# Fitting a nanobody to the small subunit of molybdopterin converting factor

The most distinctive residue of this site is a phenylalanine in the target's C-terminal tail, which the starting nanobody surrounds with framework and CDR side chains. The target is molybdenum cofactor biosynthesis protein D from Synechococcales.

Target sequence: MLRVLLFASLRERAGWEERTLPLPSESPTARQVWEGLHLGPLLGISIAVNQQLVDADQRLKAGDELAFLPPFTGG

Starting nanobody: EVQLVESGGGLVQPGGSLTLSCAASGFTGVFLPWAWYRQAPGKKRELVAYIYDKNRKLYMKSVKGRFTISRDNAKNSVYLQMNSLRAEDTAVYYCAAMADDEDESYWGQGTLVTVSS

Predicted starting complex, target first:
Amino acid sequence: MLRVLLFASLRERAGWEERTLPLPSESPTARQVWEGLHLGPLLGISIAVNQQLVDADQRLKAGDELAFLPPFTGG
Amino acid sequence: EVQLVESGGGLVQPGGSLTLSCAASGFTGVFLPWAWYRQAPGKKRELVAYIYDKNRKLYMKSVKGRFTISRDNAKNSVYLQMNSLRAEDTAVYYCAAMADDEDESYWGQGTLVTVSS
């Protein structure tokens, strides 16, 4: 099981901010989990596993906490 | 108008510590979330730390365990405690905040941190 967290506007897009979800495969990537959420393209989304920022190819295991964050714009 | 102003940058020796502060003015609500970014010369700006609340904090790999992000909602401020500083931490540090979940991001002008012996 994964603990999936959505931040900022992603919560409104999904209608939830935290869920415990089954792993979609034995060793999924963060990208694969995002695709299964059907929240749109991954472009600009920051990803963290166990409070550490990772890239989309990061592999996940049972018990991981996975967070998705939208970009800060401008600047 | 909303303004974010960073402070606390400076010159420090390797292994030293600094506390960065960022205060917002011209805003009456509570920002959710805040972040610190940094940009070293010749590199792209990178997300260093992110805070939604006291329980939801995220860090880049190279700073986790050395840096701590915190916030004070009463002062409309975010902080970055930087310990065990290394030469690779030399950069201009920027704070960023969102006024609400969907709309506007605000950025400070940056504060320079130089880690050099």

That phenylalanine is F72. The target also presents a hydrophobic patch (F7, A48, L69), exposed backbone at Q51 and L53, and a helix carrying S9, R11 and E12.

All structures and binding effects here are computed, not measured. Numbering runs sequentially along each chain, without an antibody scheme. Each design is compared with the template, meaning the best design so far.

## Design 1: R56L and A97Y

This pair is predicted to be deleterious. In CDR2, leucine 56 keeps the arginine's contact with target F7 but cannot form its salt bridge to target E17. CDR3 position 97 only grazes target F72 either way. The lost charge is a plausible cause, though the tyrosine may contribute.

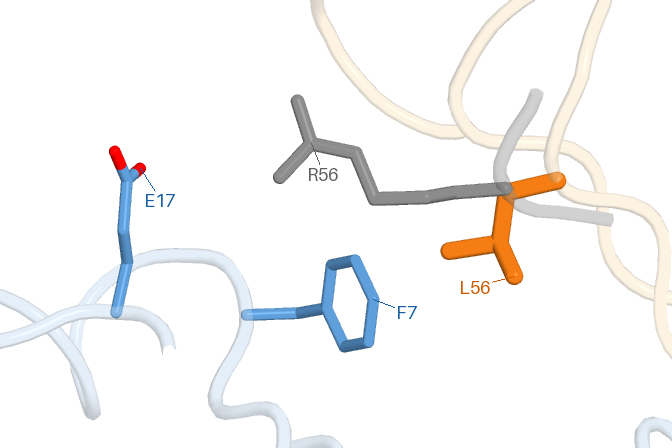
R56L beside target F7 and E17, with the old side chain gray, the new one orange and target residues blue. Only one of the repeated predictions is pictured each time, with dashes for its possible hydrogen bonds; some don't hold up in repeat predictions, and the text doesn't count them.

## Design 2: E102G and S105H

These CDR3 substitutions are predicted to be neutral, so the template stays. Position 102 has no stable contact before or after. Histidine 105 preserves the serine's contacts with target F72 and T73 and adds a hydrogen bond to T73, without a net gain for the pair.

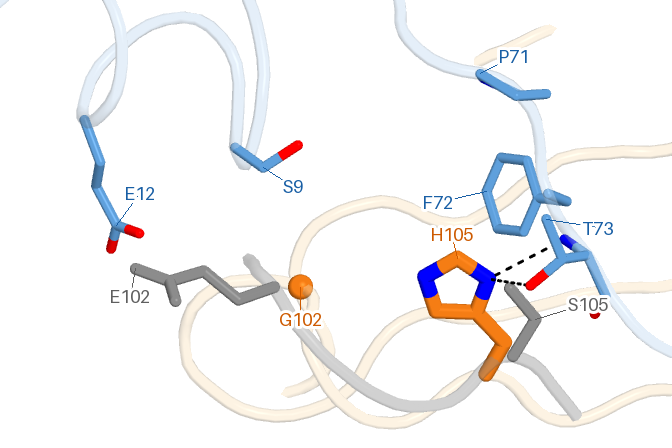
S105H and E102G with target S9, E12, P71, F72 and T73.

## Design 3: P33I and L58D

The calculation strongly favors this pair, which becomes the template. Isoleucine 33 in CDR1 keeps target F72 and also reaches F7. Aspartate 58 in CDR2 stays against target A48 and Q51, but gives up F7 and L69 and sits near the like-charged E65. Elsewhere, binder D103 gains a hydrogen bond to the backbone of target S9. Better hydrophobic coverage by isoleucine is an appealing explanation, but neither substitution is isolated.

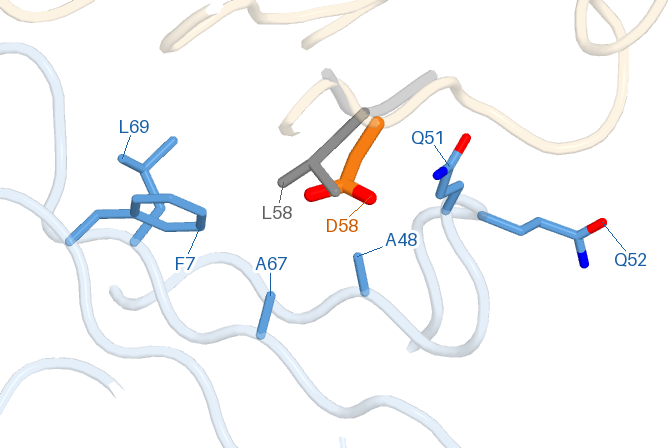
L58D among target F7, A48, Q51 and L69.

## Design 4: D58L and D103E

The predicted effect is strongly negative. Leucine 58 regains target L69, while glutamate 103 in CDR3 keeps the hydrogen bonds to target S9 but loses P70. Binder D100 also loses its salt bridge to target R11. Leucine may fit poorly despite its extra contact, or the longer acid may displace CDR3.

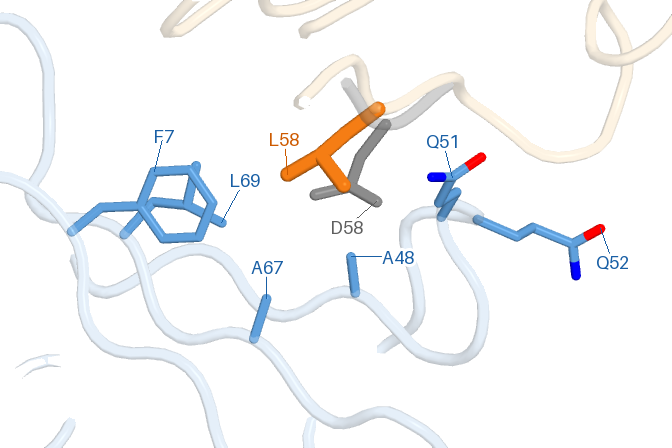
D58L with target F7, A48, Q51 and L69.

## Design 5: D58E and Y59R

These neighboring CDR2 substitutions are predicted to be very damaging. Neither new residue holds a steady contact, and the backbone hydrogen bonds from binder position 59 to target Q51 and L53 disappear as the pose shifts. Arginine has the same backbone groups as tyrosine, so the new side chains presumably disturb how this segment lines up.

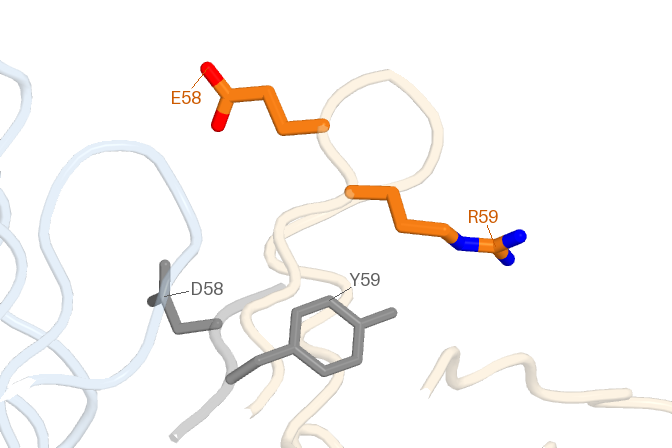
D58E and Y59R, with the old binder laid onto the new pose and no target residue close enough to draw.

## Design 6: L32Y and N55S

By the score, this design is far inferior. Tyrosine 32 in CDR1 keeps the leucine's contacts with target A8 and R11, hydrogen-bonds to both and reaches F7. CDR2 position 55 still just brushes target Q51. Meanwhile, binder Y52 loses its hydrogen bond to target R11, and binder M98 leaves target P70. This mixed picture does not explain so large a drop.

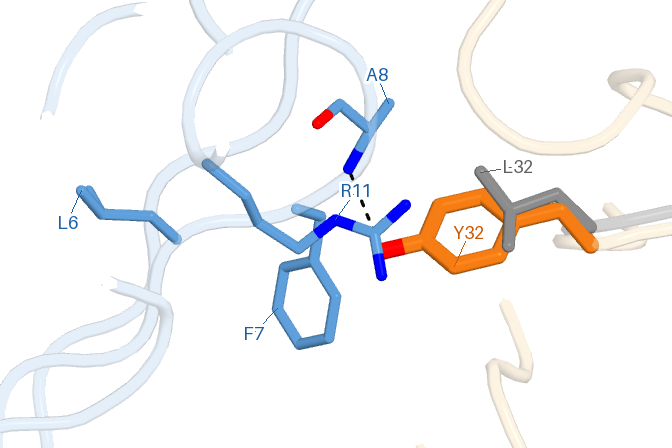
L32Y next to target L6, F7, A8 and R11.

## Design 7: M98W and D100W

The double tryptophan is strongly disfavored by the calculation. In the template's CDR3, M98 lies against target P70 and F72, and D100 pairs with target R11. The variant cannot be placed reliably, so its contacts are unknown. Crowding and loss of the acid are both reasonable guesses.

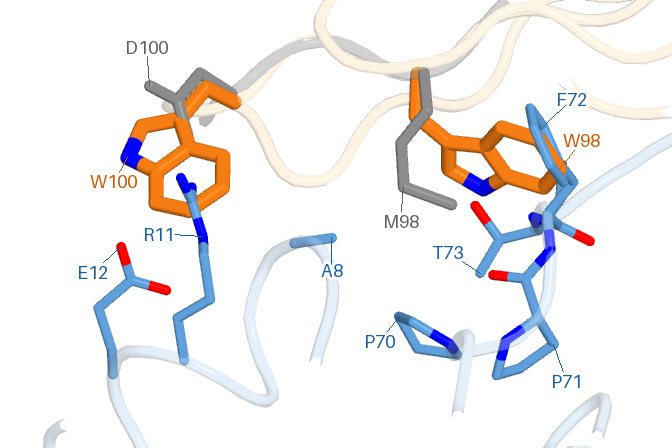
M98W and D100W laid onto the earlier design's pose, with target R11, E12, P70 and F72.

## Design 8: I33Y and D58E

This combination is predicted to be highly deleterious, and it yields no trustworthy pose. Binder I33 normally touches target F7 and F72, where tyrosine may be too bulky. Glutamate 58 also appears in design 5, which makes it suspect, but each time a second substitution accompanies it.

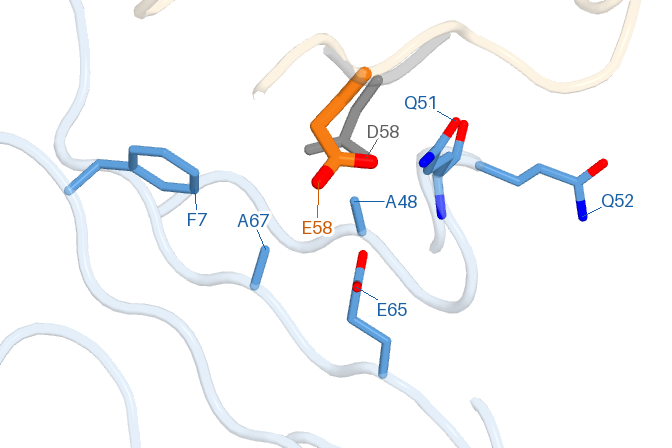
D58E with target F7, A48, Q51 and E65.

## Design 9: Y50R and S105I

Here the predicted effect is sharply negative, with the binding mode left uncertain. In the template, Y50 in CDR2 covers target F7 and L69, a greasy surface that should suit arginine poorly. Binder S105 hydrogen-bonds to the backbone of target T73, and isoleucine has no hydroxyl to offer. Either change could be responsible.

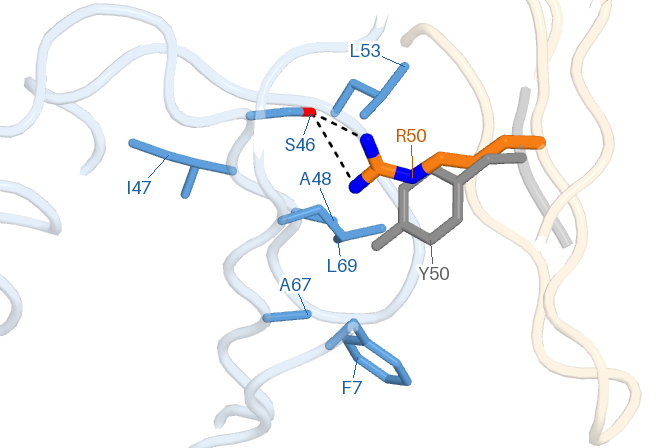
Y50R with target F7, A48, L53 and L69.

## Design 10: Y52T and E102G

The pair is predicted to be beneficial and is carried forward. Threonine 52 in CDR2 keeps target F7 but drops the tyrosine's hydrogen bond to R11, while position 102 still lacks a steady contact. Binder K54 and R56 gain salt bridges to target E17 and E65 respectively, although binder D100 loses its bridge to target R11. The smaller side chains may let the loops settle differently.

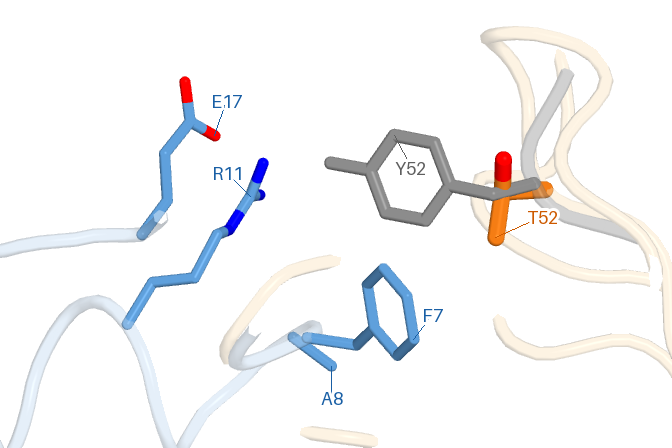
Y52T near target F7, A8, R11 and E17.

## Design 11: R56F and D103A

The calculation heavily disfavors these substitutions. Phenylalanine 56 retains contact with target L5 and F7 but forfeits the salt bridge to E65. Alanine 103 loses the aspartate's hydrogen bonds to target S9 and T73 and its contact with P70. Nonpolar replacements apparently cannot make up for these polar interactions.

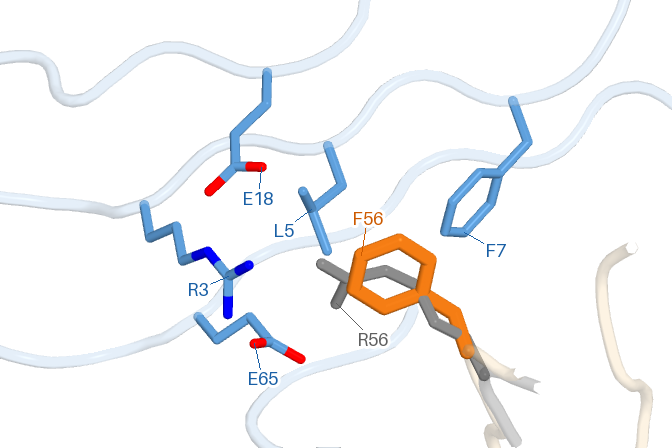
R56F with target R3, L5, F7 and E65.

## Design 12: D58V and D101E

This design is superior by the score and becomes the template. Valine 58 keeps target A48 and Q51 and adds L53, as suits a compact hydrophobic residue. Glutamate 101 in CDR3 lets go of the target helix, while binder D100 takes over the salt bridge to target R11. Binder K57 gains a backbone hydrogen bond to target Q51, and binder M98 regains target P70. The credit belongs to the pair.

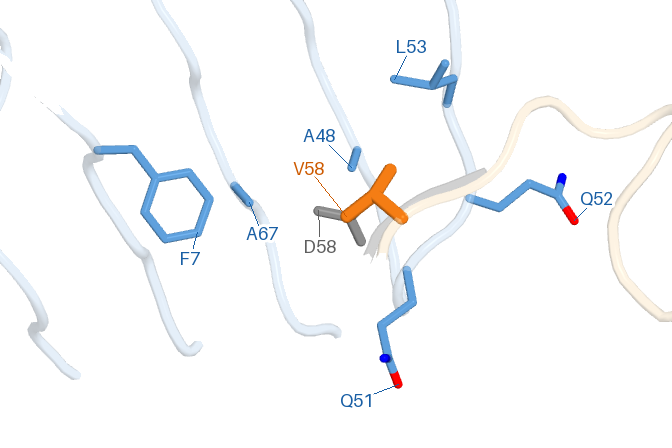
D58V beside target A48, Q51, Q52 and L53.

## Design 13: I33M and M98V

These substitutions are predicted to be severely damaging. Both positions still touch target F72, but methionine 33 loses target L69 and valine 98 loses target P70. Binder D103 also loses its hydrogen bond to the backbone of target S9. Since both swaps stay hydrophobic, shape probably matters here.

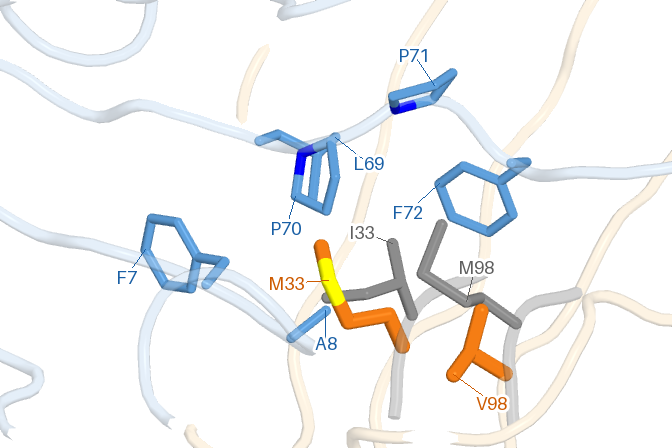
I33M and M98V with target F7, L69, P70 and F72.

## Design 14: R56E and A97Y

The predicted effect is negative. Glutamate 56 still lies against target L5 and F7, but now faces target E65 with a like charge. Position 97 remains marginal to target F72. The result fits a preference for arginine at 56, although A97Y confounds it, as in design 1.

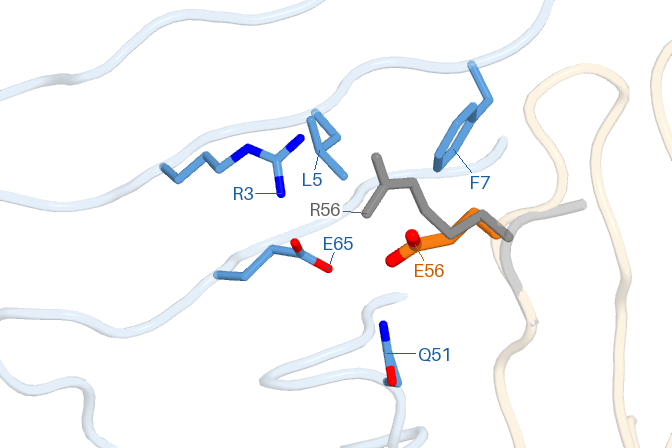
R56E with target R3, L5, F7 and E65.

## Design 15: V58Y and A97I

This variant is inferior by the score. Tyrosine 58 reaches target F7 and A67 but leaves L53, and isoleucine 97 hardly meets target F72. Binder R56 switches its salt bridge from target E65 to E18, and binder K57 loses its backbone bond to target Q51. The large ring may be nudging CDR2 out of place.

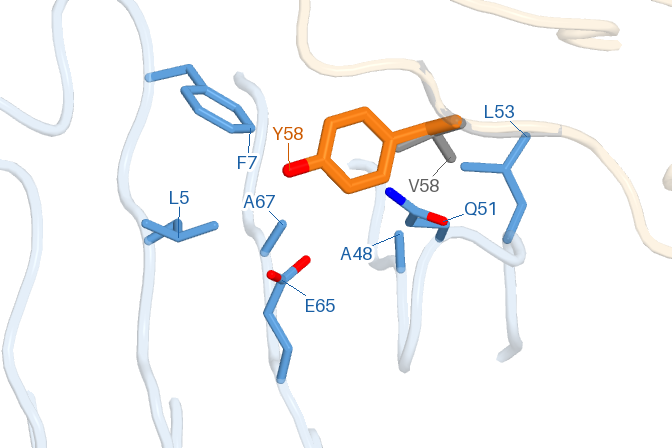
V58Y among target F7, A48, Q51, L53 and A67.

## Design 16: M98V and D103E

Together these are predicted to be deleterious. Valine 98 again keeps target F72 but misses P70. Glutamate 103 still touches target S9 and gains a backbone hydrogen bond to T73, but loses the hydrogen bonds to S9. Side-chain length plausibly matters at both positions.

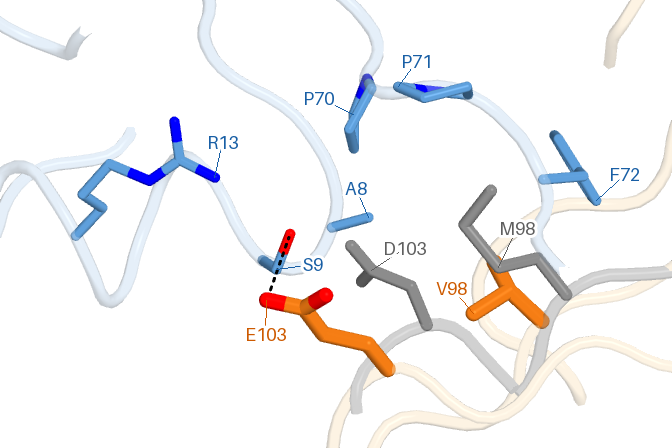
D103E and M98V with target S9, P70, P71 and F72.

## What this target wants

The best overall is design 12, predicted to be far superior to the start, with a confidently modelled interface. It carries P33I, Y52T, L58V, D101E and E102G.

Final nanobody: EVQLVESGGGLVQPGGSLTLSCAASGFTGVFLIWAWYRQAPGKKRELVAYITDKNRKVYMKSVKGRFTISRDNAKNSVYLQMNSLRAEDTAVYYCAAMADEGDESYWGQGTLVTVSS

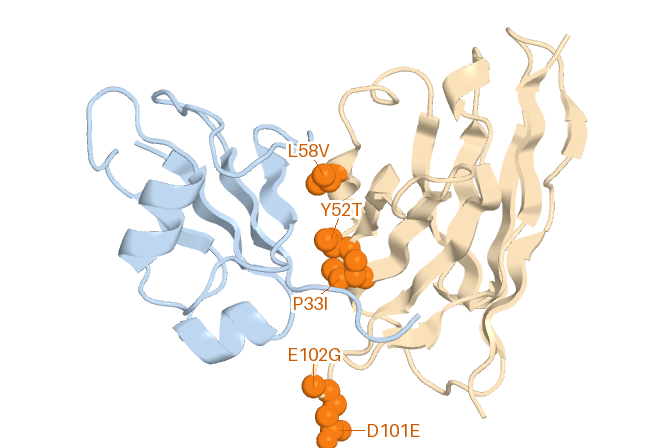
The final complex, with the target pale blue, the binder pale orange and side chains that differ from the start as orange spheres.

The predictions favor a hydrophobic pocket around target F72, built from binder I33, A35, Y37, A96, M98 and W107, with binder Y50 covering target F7 and L69. In CDR2, they favor compact residues at 52 and 58, backbone pairing of Y59 with target Q51 and L53, and positive charges at 54 and 56 facing target E17 and E65. In CDR3, they favor aspartate at 103 for target S9 and an acid within reach of target R11.

Designs are disfavored when they add bulk at binder positions 32, 97 or 98, shorten M98, replace I33, R56 or D103, or put arginine at 50 or 59. Because the substitutions come in pairs, each of these single-position preferences remains an inference.